# A minibinder on the helical face of a sunflower glutaredoxin-like protein

The surface covered by the binder belonged to a glutaredoxin-like protein (plant II type, thioredoxin-like superfamily) from Helianthus annuus. It was mostly helical and drew on two stretches of the chain. One presented cysteine, methionine and histidine beside valine and leucines, while the other set a glutamate and a histidine among aliphatic side chains.

Target sequence: MQTSGNGGPPNATTVDNMVIDNAVMVFGQRGCCMCHVAKLLLLGLGVNPTISAVDEGDVAEVVSRLSKISGESVIAFPVVFVGGKLFGGLERLVAMHITGELVPLLKEAKALWL

The starting design, a helical minibinder of 72 residues: QTIRERMEDFFSILAAEFYRAKKEGRAEEFLPKAYKVLRALYEAALKAEGKSREEIEEIIKRAMRMFKKAAQ

All structures and binding effects described here were predicted by computation, and none was measured. Each variant was made from the running best, initially the starting design.

## F10Y and A34V

The F10Y/A34V variant was predicted to bind the target far worse. Binder Phe10, on helix 1, had rested against target Val37 and Val94, while binder Ala34, on helix 2, only grazed target Met34. The variant could not be placed reliably. A hydroxyl may have been unwelcome between the valines, but neither mutation was tested alone.

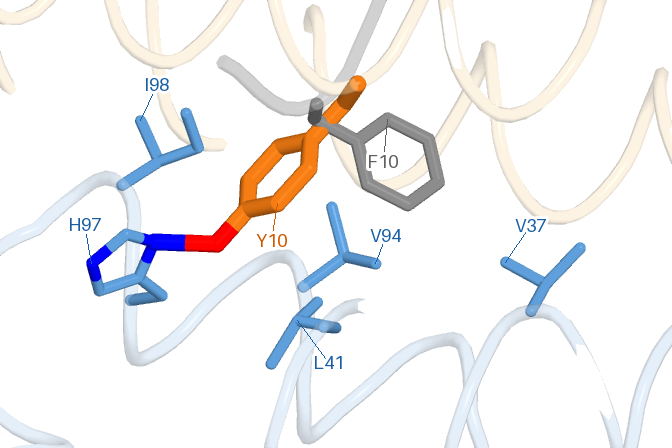
F10Y, with the old side chain in gray, the new one in orange, and target residues including Val37 and Val94 in blue. Throughout, dashed lines are the polar contacts of just the one model drawn; the description keeps to bonds found in a majority of the models.

## I13V, E17D, F30L and A44K

In silico, I13V, E17D, F30L and A44K together lowered affinity sharply. On binder helix 1, Ile13 had covered target Val37, Leu40 and Leu41, and Glu17 had hydrogen-bonded to target His36. On helix 2, Phe30 had met target Cys33 and Met34, and Ala44 target Ala95 and Ile98. No dependable arrangement emerged, leaving both the smaller side chains and the added charge as possible causes.

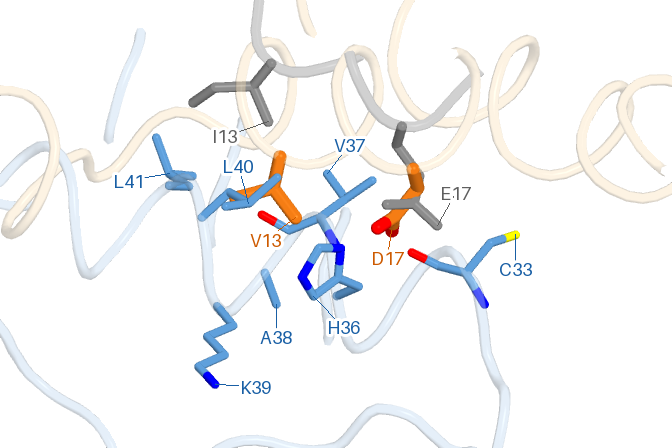
E17D and I13V near target His36, Val37, Leu40 and Leu41, with the variant laid onto the earlier design's pose.

## E17D and A40M

The computed effect of E17D with A40M was strongly negative. Binder Asp17 kept the hydrogen bond to target His36 but exchanged target Cys33 and Val37 for Leu40, and binder Ile13 also lost target Val37. On helix 2, Met40 added target Leu90 to alanine's contact with target Glu91. Poorer coverage of the target valine may have outweighed that gain.

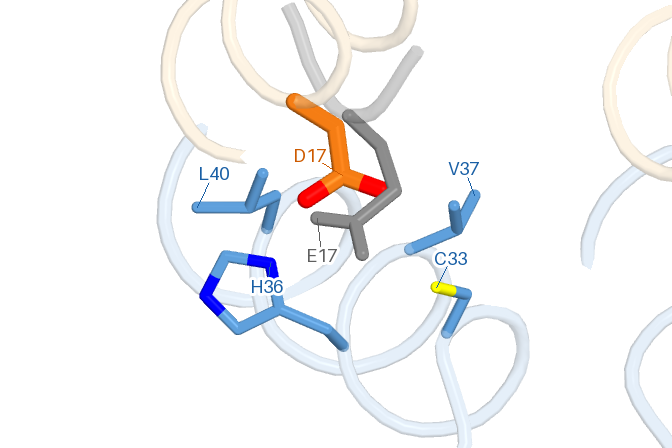
E17D beside target Cys33, His36, Val37 and Leu40.

## I13Q and K33E

With I13Q and K33E, predicted binding came out weaker than for the running best. Binder Gln13 hydrogen-bonded to the backbone of target Val37, but gave up packing against that residue and target Leu41, probably a poor trade on a nonpolar patch. Binder position 33 touched target Met34 with either charge. Farther away, binder Arg6 lost a backbone hydrogen bond to target His97.

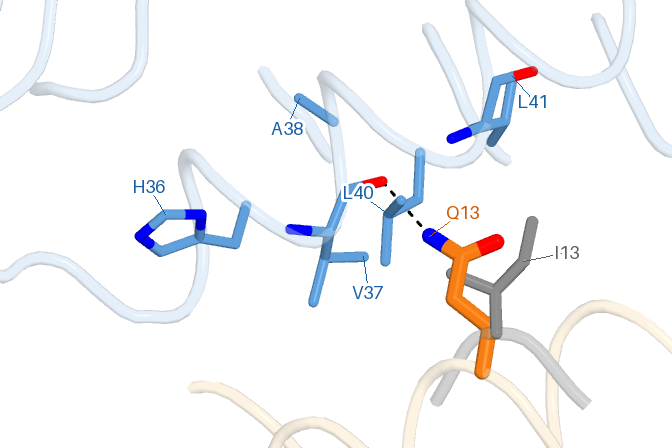
I13Q beside target Val37, Leu40 and Leu41.

## D9L and A40V

Following D9L and A40V, the binder was predicted to bind more strongly. On helix 1, Asp9 had only brushed target His97, whereas Leu9 also skimmed target Leu41, Gly44 and Leu45. Binder Val40 kept target Glu91 and reached Ala95. Binder Ile3 and Leu14 newly met target Ile98 and Val37, respectively. Broader nonpolar contact plausibly helped, and both mutations were carried forward.

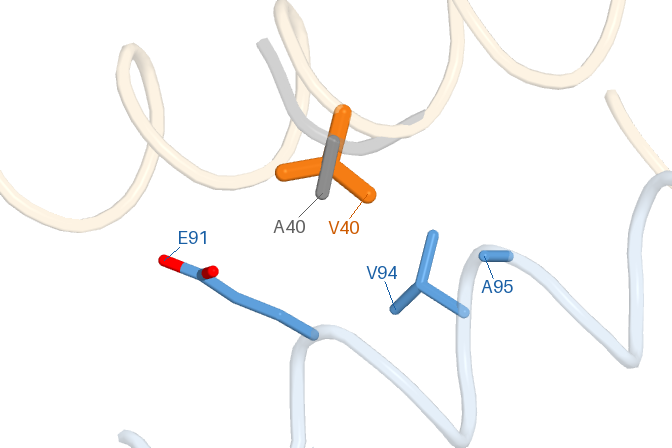
A40V beside target Glu91, Val94 and Ala95.

## R20A and V40Y

The binder received R20A and V40Y, and the modelled outcome was a decline. On helix 1, Arg20 had lain against target His36 and hydrogen-bonded to it, while alanine made no lasting contact. Binder Tyr40 retained target Glu91 but lost Ala95, and binder Arg26 lost its hydrogen bond to target Gly31. Either mutation could have been responsible.

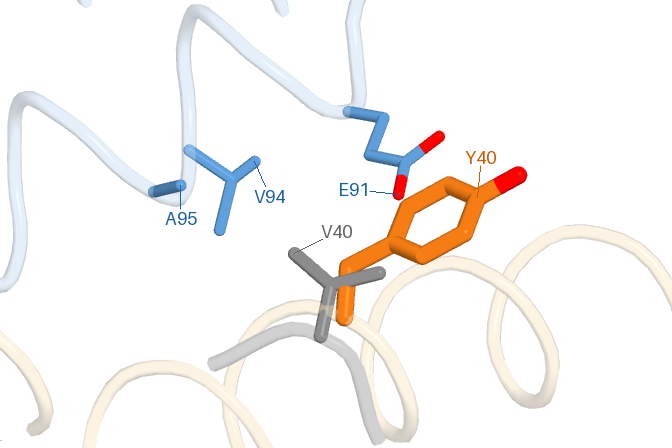
V40Y beside target Glu91, Val94 and Ala95.

## F10Y and A34M

The F10Y/A34M variant was expected to bind far worse. No reliable complex showed what became of binder Phe10's contacts with target Val37 and Val94. Tyrosine had now fared badly alongside two different replacements for binder Ala34, which cast suspicion on its hydroxyl, although both replacements also added bulk.

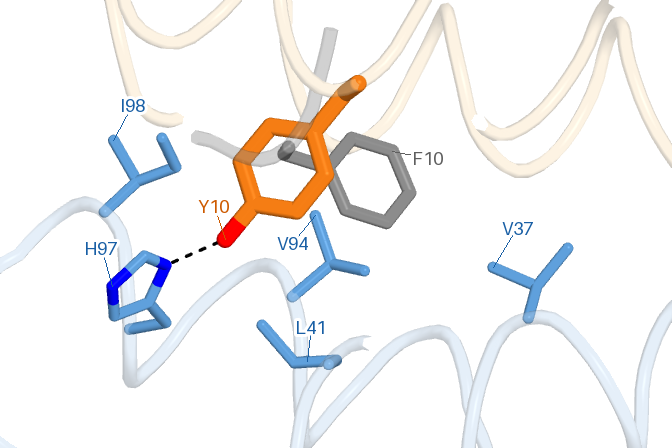
F10Y among target Val37, Leu41, Val94, His97 and Ile98.

## E17Y and V40A

In silico, E17Y with V40A greatly reduced affinity. Binder Tyr17 lay against target Cys33, His36 and Val37 as glutamate had, but without the hydrogen bond to the histidine. Returning binder position 40 to alanine removed its contact with target Ala95, so the design apparently paid on both stretches of the target.

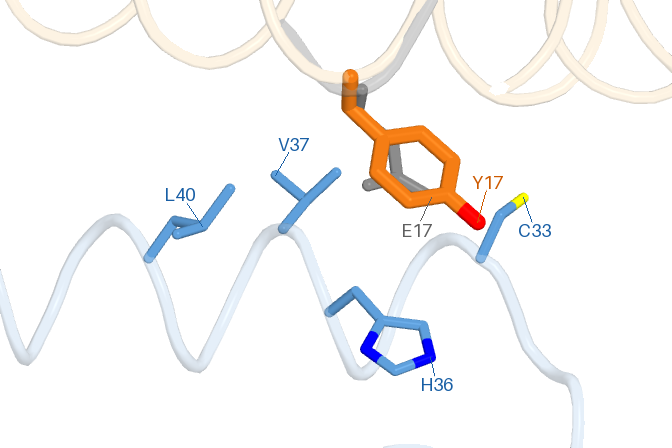
E17Y beside target Cys33, His36 and Val37.

## E17Y and R26Q

The predicted effect of E17Y with R26Q was negative. Binder Tyr17 again lacked the hydrogen bond to target His36. On helix 2, Arg26 had donated a hydrogen bond to the backbone of Gly31 in a target loop, whereas the shorter glutamine found no stable partner. The loss of these polar links offered a likely explanation.

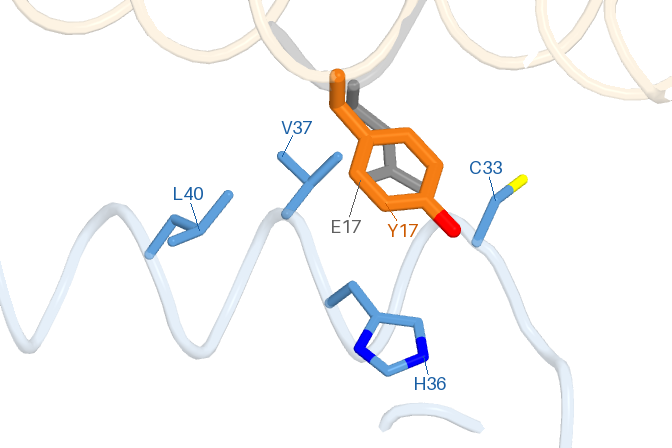
E17Y with target Cys33, His36, Val37 and Leu40.

## I3M, E17T, F30M and V37N

With I3M, E17T, F30M and V37N, computed binding came out far weaker than for the running best. Binder Met3 loosened contact with target Ile98, Thr17 lost the hydrogen bond to target His36, and Met30 lost target Met34. Binder Val37 had rested on target Leu90, but polar Asn37 merely grazed target Met34. With losses at every site, no single cause stood out.

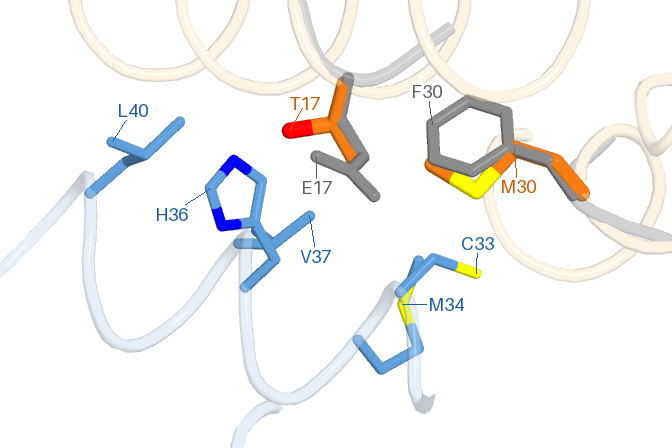
E17T and F30M near target Cys33, Met34, His36 and Val37.

## I13L

Following I13L, the binder was expected to bind more weakly. Binder Leu13 retained target Leu40 and Leu41 but lost target Val37. Since leucine and isoleucine have the same size and similar hydrophobicity, this isolated mutation pointed to shape: isoleucine's branch near the backbone seemed to fit the patch better.

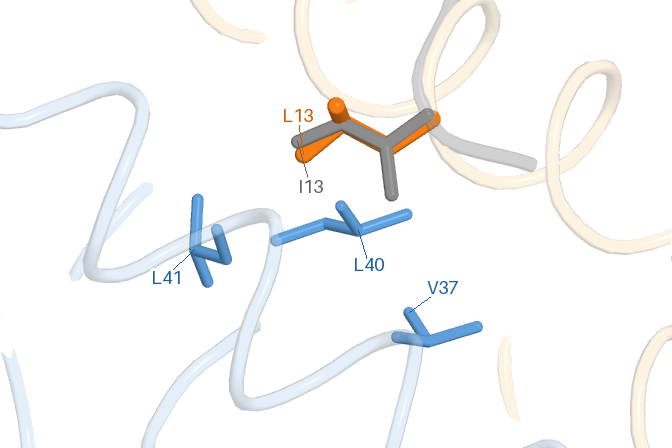
I13L beside target Val37, Leu40 and Leu41.

## L9D and V40I

L9D and V40I were introduced, and the predicted result was a decline. Binder Asp9 surrendered leucine's light contacts with target Leu41, Gly44 and Leu45. Binder Ile40 kept target Glu91 but exchanged Ala95 for Val94, and binder Arg20 lost its hydrogen bond to target His36. Restoring a charge near nonpolar surface may have contributed.

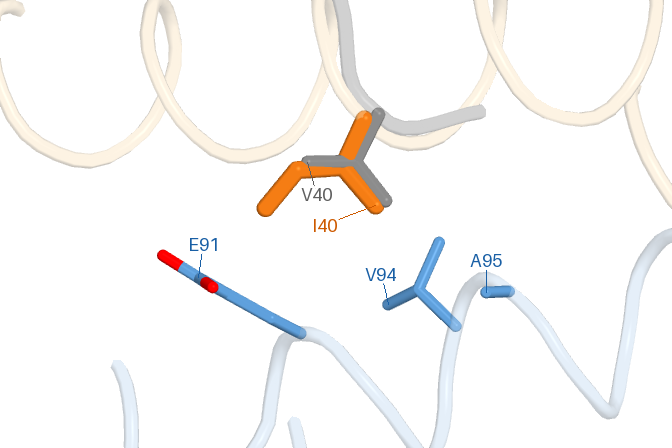
V40I beside target Glu91, Val94 and Ala95.

## V37L

The V37L variant was predicted to bind about as well as the running best and was not adopted. On binder helix 2, valine had touched target Leu90, while leucine also reached target Met34 and Glu91. The site seemed to tolerate a larger aliphatic group, but the contacts did not explain why its wider reach brought no benefit.

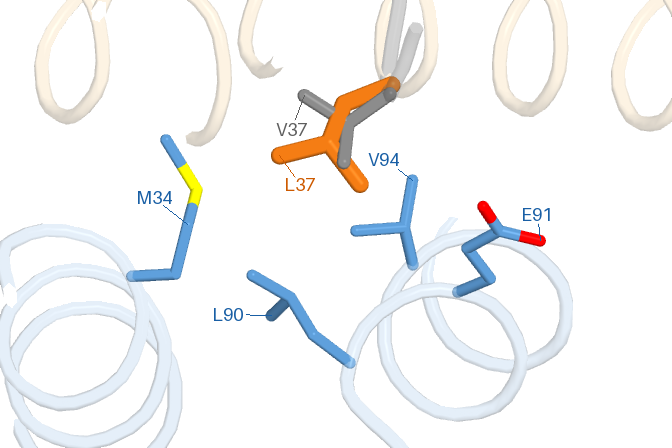
V37L beside target Met34, Leu90 and Glu91.

## L41A

In silico, L41A raised affinity for the target. This helix 2 position touched target Ile98 before and after, while binder Ile3 loosened from target Ile98 and binder Phe10 from target Val37. The contacts therefore did not account for the gain, although a smaller side chain may have relieved crowding. Ala41 was carried forward.

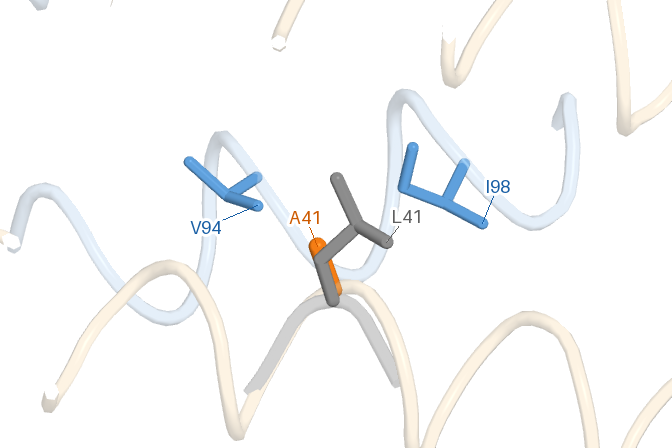
L41A beside target Val94 and Ile98.

## R6I

The modelled effect of R6I was strongly negative. On binder helix 1, Arg6 had hydrogen-bonded to the backbone of target His97 and Ile98 and lain against them and Gly100. Isoleucine scarcely reached the site, and binder Val40 and Ala41 also lost contacts. Arginine probably served as an anchor, since carbonyls exposed near the end of a helix suit its hydrogen-bond donors.

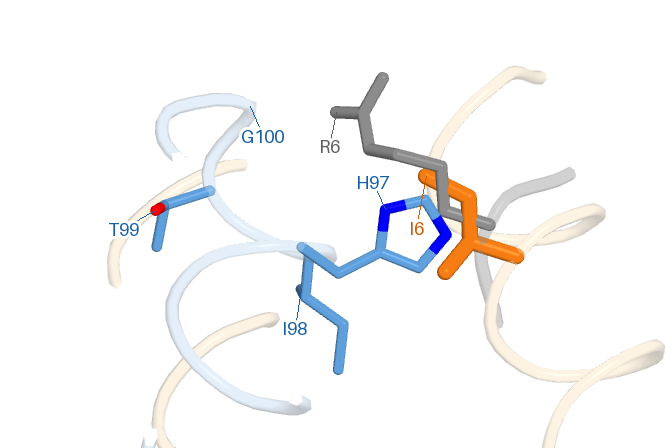
R6I beside target His97, Ile98, Thr99 and Gly100.

## I3L, F11N, A21M and I60V

With I3L, F11N, A21M and I60V, predicted binding came out stronger than for the running best. On binder helix 1, Leu3 and Met21 turned glancing contacts into packing against target Ile98 and Cys33, respectively. Binder positions 11 and 60 had no lasting target contact before or after. Binder Phe10 and Phe30 gained target Val37, while contacts along helix 2 shifted with some losses. Better packing at the interface's ends may have helped, though no mutation was isolated. All four were carried forward.

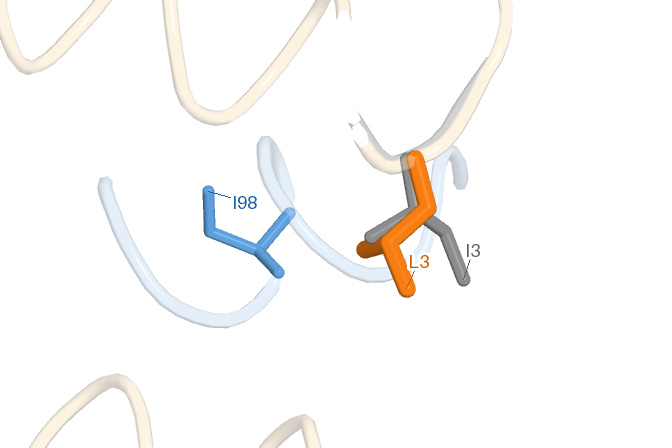
I3L beside target Ile98.

## L14V and F30L

Following L14V and F30L, the binder was computed to bind more weakly. Binder Val14 only brushed target Val37, on which leucine had rested. Binder Leu30 kept target Cys33 but lost the ring's contacts with target Met34 and Val37. Although binder Val37 picked up target Met34, the smaller side chains apparently left this patch less well covered.

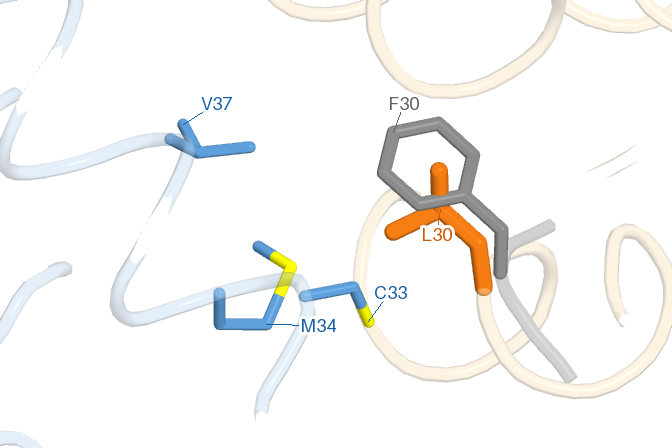
F30L beside target Cys33, Met34 and Val37.

## L3I and A41M

The binder was given L3I and A41M, and the expected outcome was a decline. Binder Ile3 returned to a faint contact with target Ile98. Binder Ala41, by now seated against target Glu91, Val94 and Ala95, gave way to a methionine that met target Ile98 instead. Binder Tyr42 and Ala45 lost contacts while Val40 and Ala44 gained some, suggesting that added bulk had shifted helix 2.

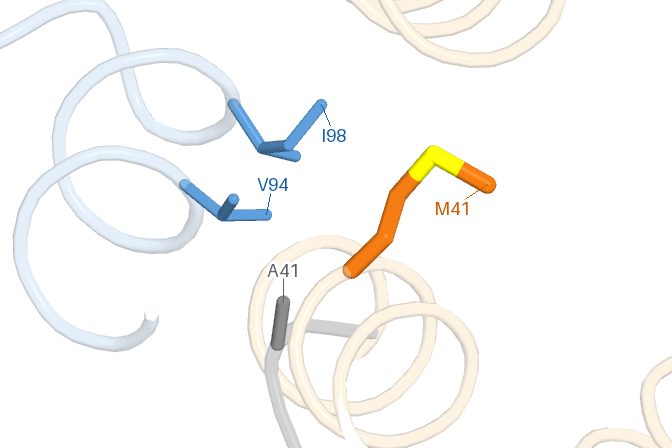
A41M beside target Val94 and Ile98, with the old binder laid onto the new pose.

## R20E and F30W

The R20E/F30W variant was predicted to bind far worse. Binder Glu20 lost arginine's hydrogen bond and packing with target His36. Binder Trp30 kept target Met34 and Val37 but lost Cys33. Binder Phe10 and Ala41 also shed contacts, despite gains at binder Val37 and Val40. Both the charge reversal and the larger ring may have disturbed the fit.

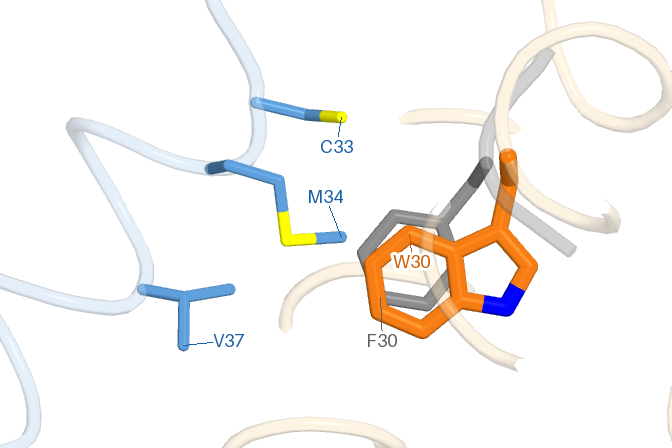
F30W beside target Cys33, Met34 and Val37.

## The resulting design

The best design overall combined I3L, D9L, F11N, A21M, A40V, L41A and I60V. It was predicted to bind far better than the starting design, and its interface was modelled with confidence.

Final sequence: QTLRERMELFNSILAAEFYRMKKEGRAEEFLPKAYKVLRVAYEAALKAEGKSREEIEEIVKRAMRMFKKAAQ

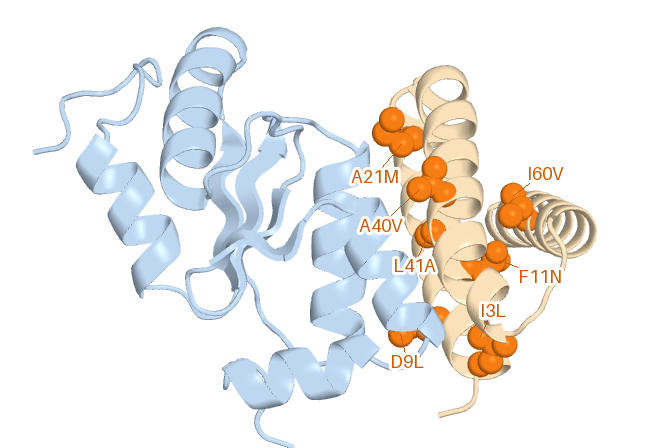
The whole final complex, with the target in pale blue, the binder in pale orange and side chains that differ from the start as orange spheres.

## What the target wanted from a binder

The predictions favored a closely fitted nonpolar center, with binder Phe10, Ile13, Leu14 and Phe30 gathered around target Val37. Long polar side chains flanked it: binder Arg6 at the backbone of target His97 and Ile98, Glu17 and Arg20 at target His36, and Arg26 at target Gly31. The preferred design also had nonpolar Leu3, Leu9 and Met21 at its margins, and compact Val40 and Ala41 facing the target helix that carried Glu91.

The predictions disfavored removing those hydrogen-bonding groups, making the center more polar, resizing its aromatic rings, or placing bulky residues at binder positions 40 and 41. The evidence was most direct for binder Arg6, Ile13 and Ala41, each supported by a single mutation, while the other preferences were inferred from combinations. Extra contact alone did not ensure better predicted binding, which appeared to depend on side chains of suitable shape and reach.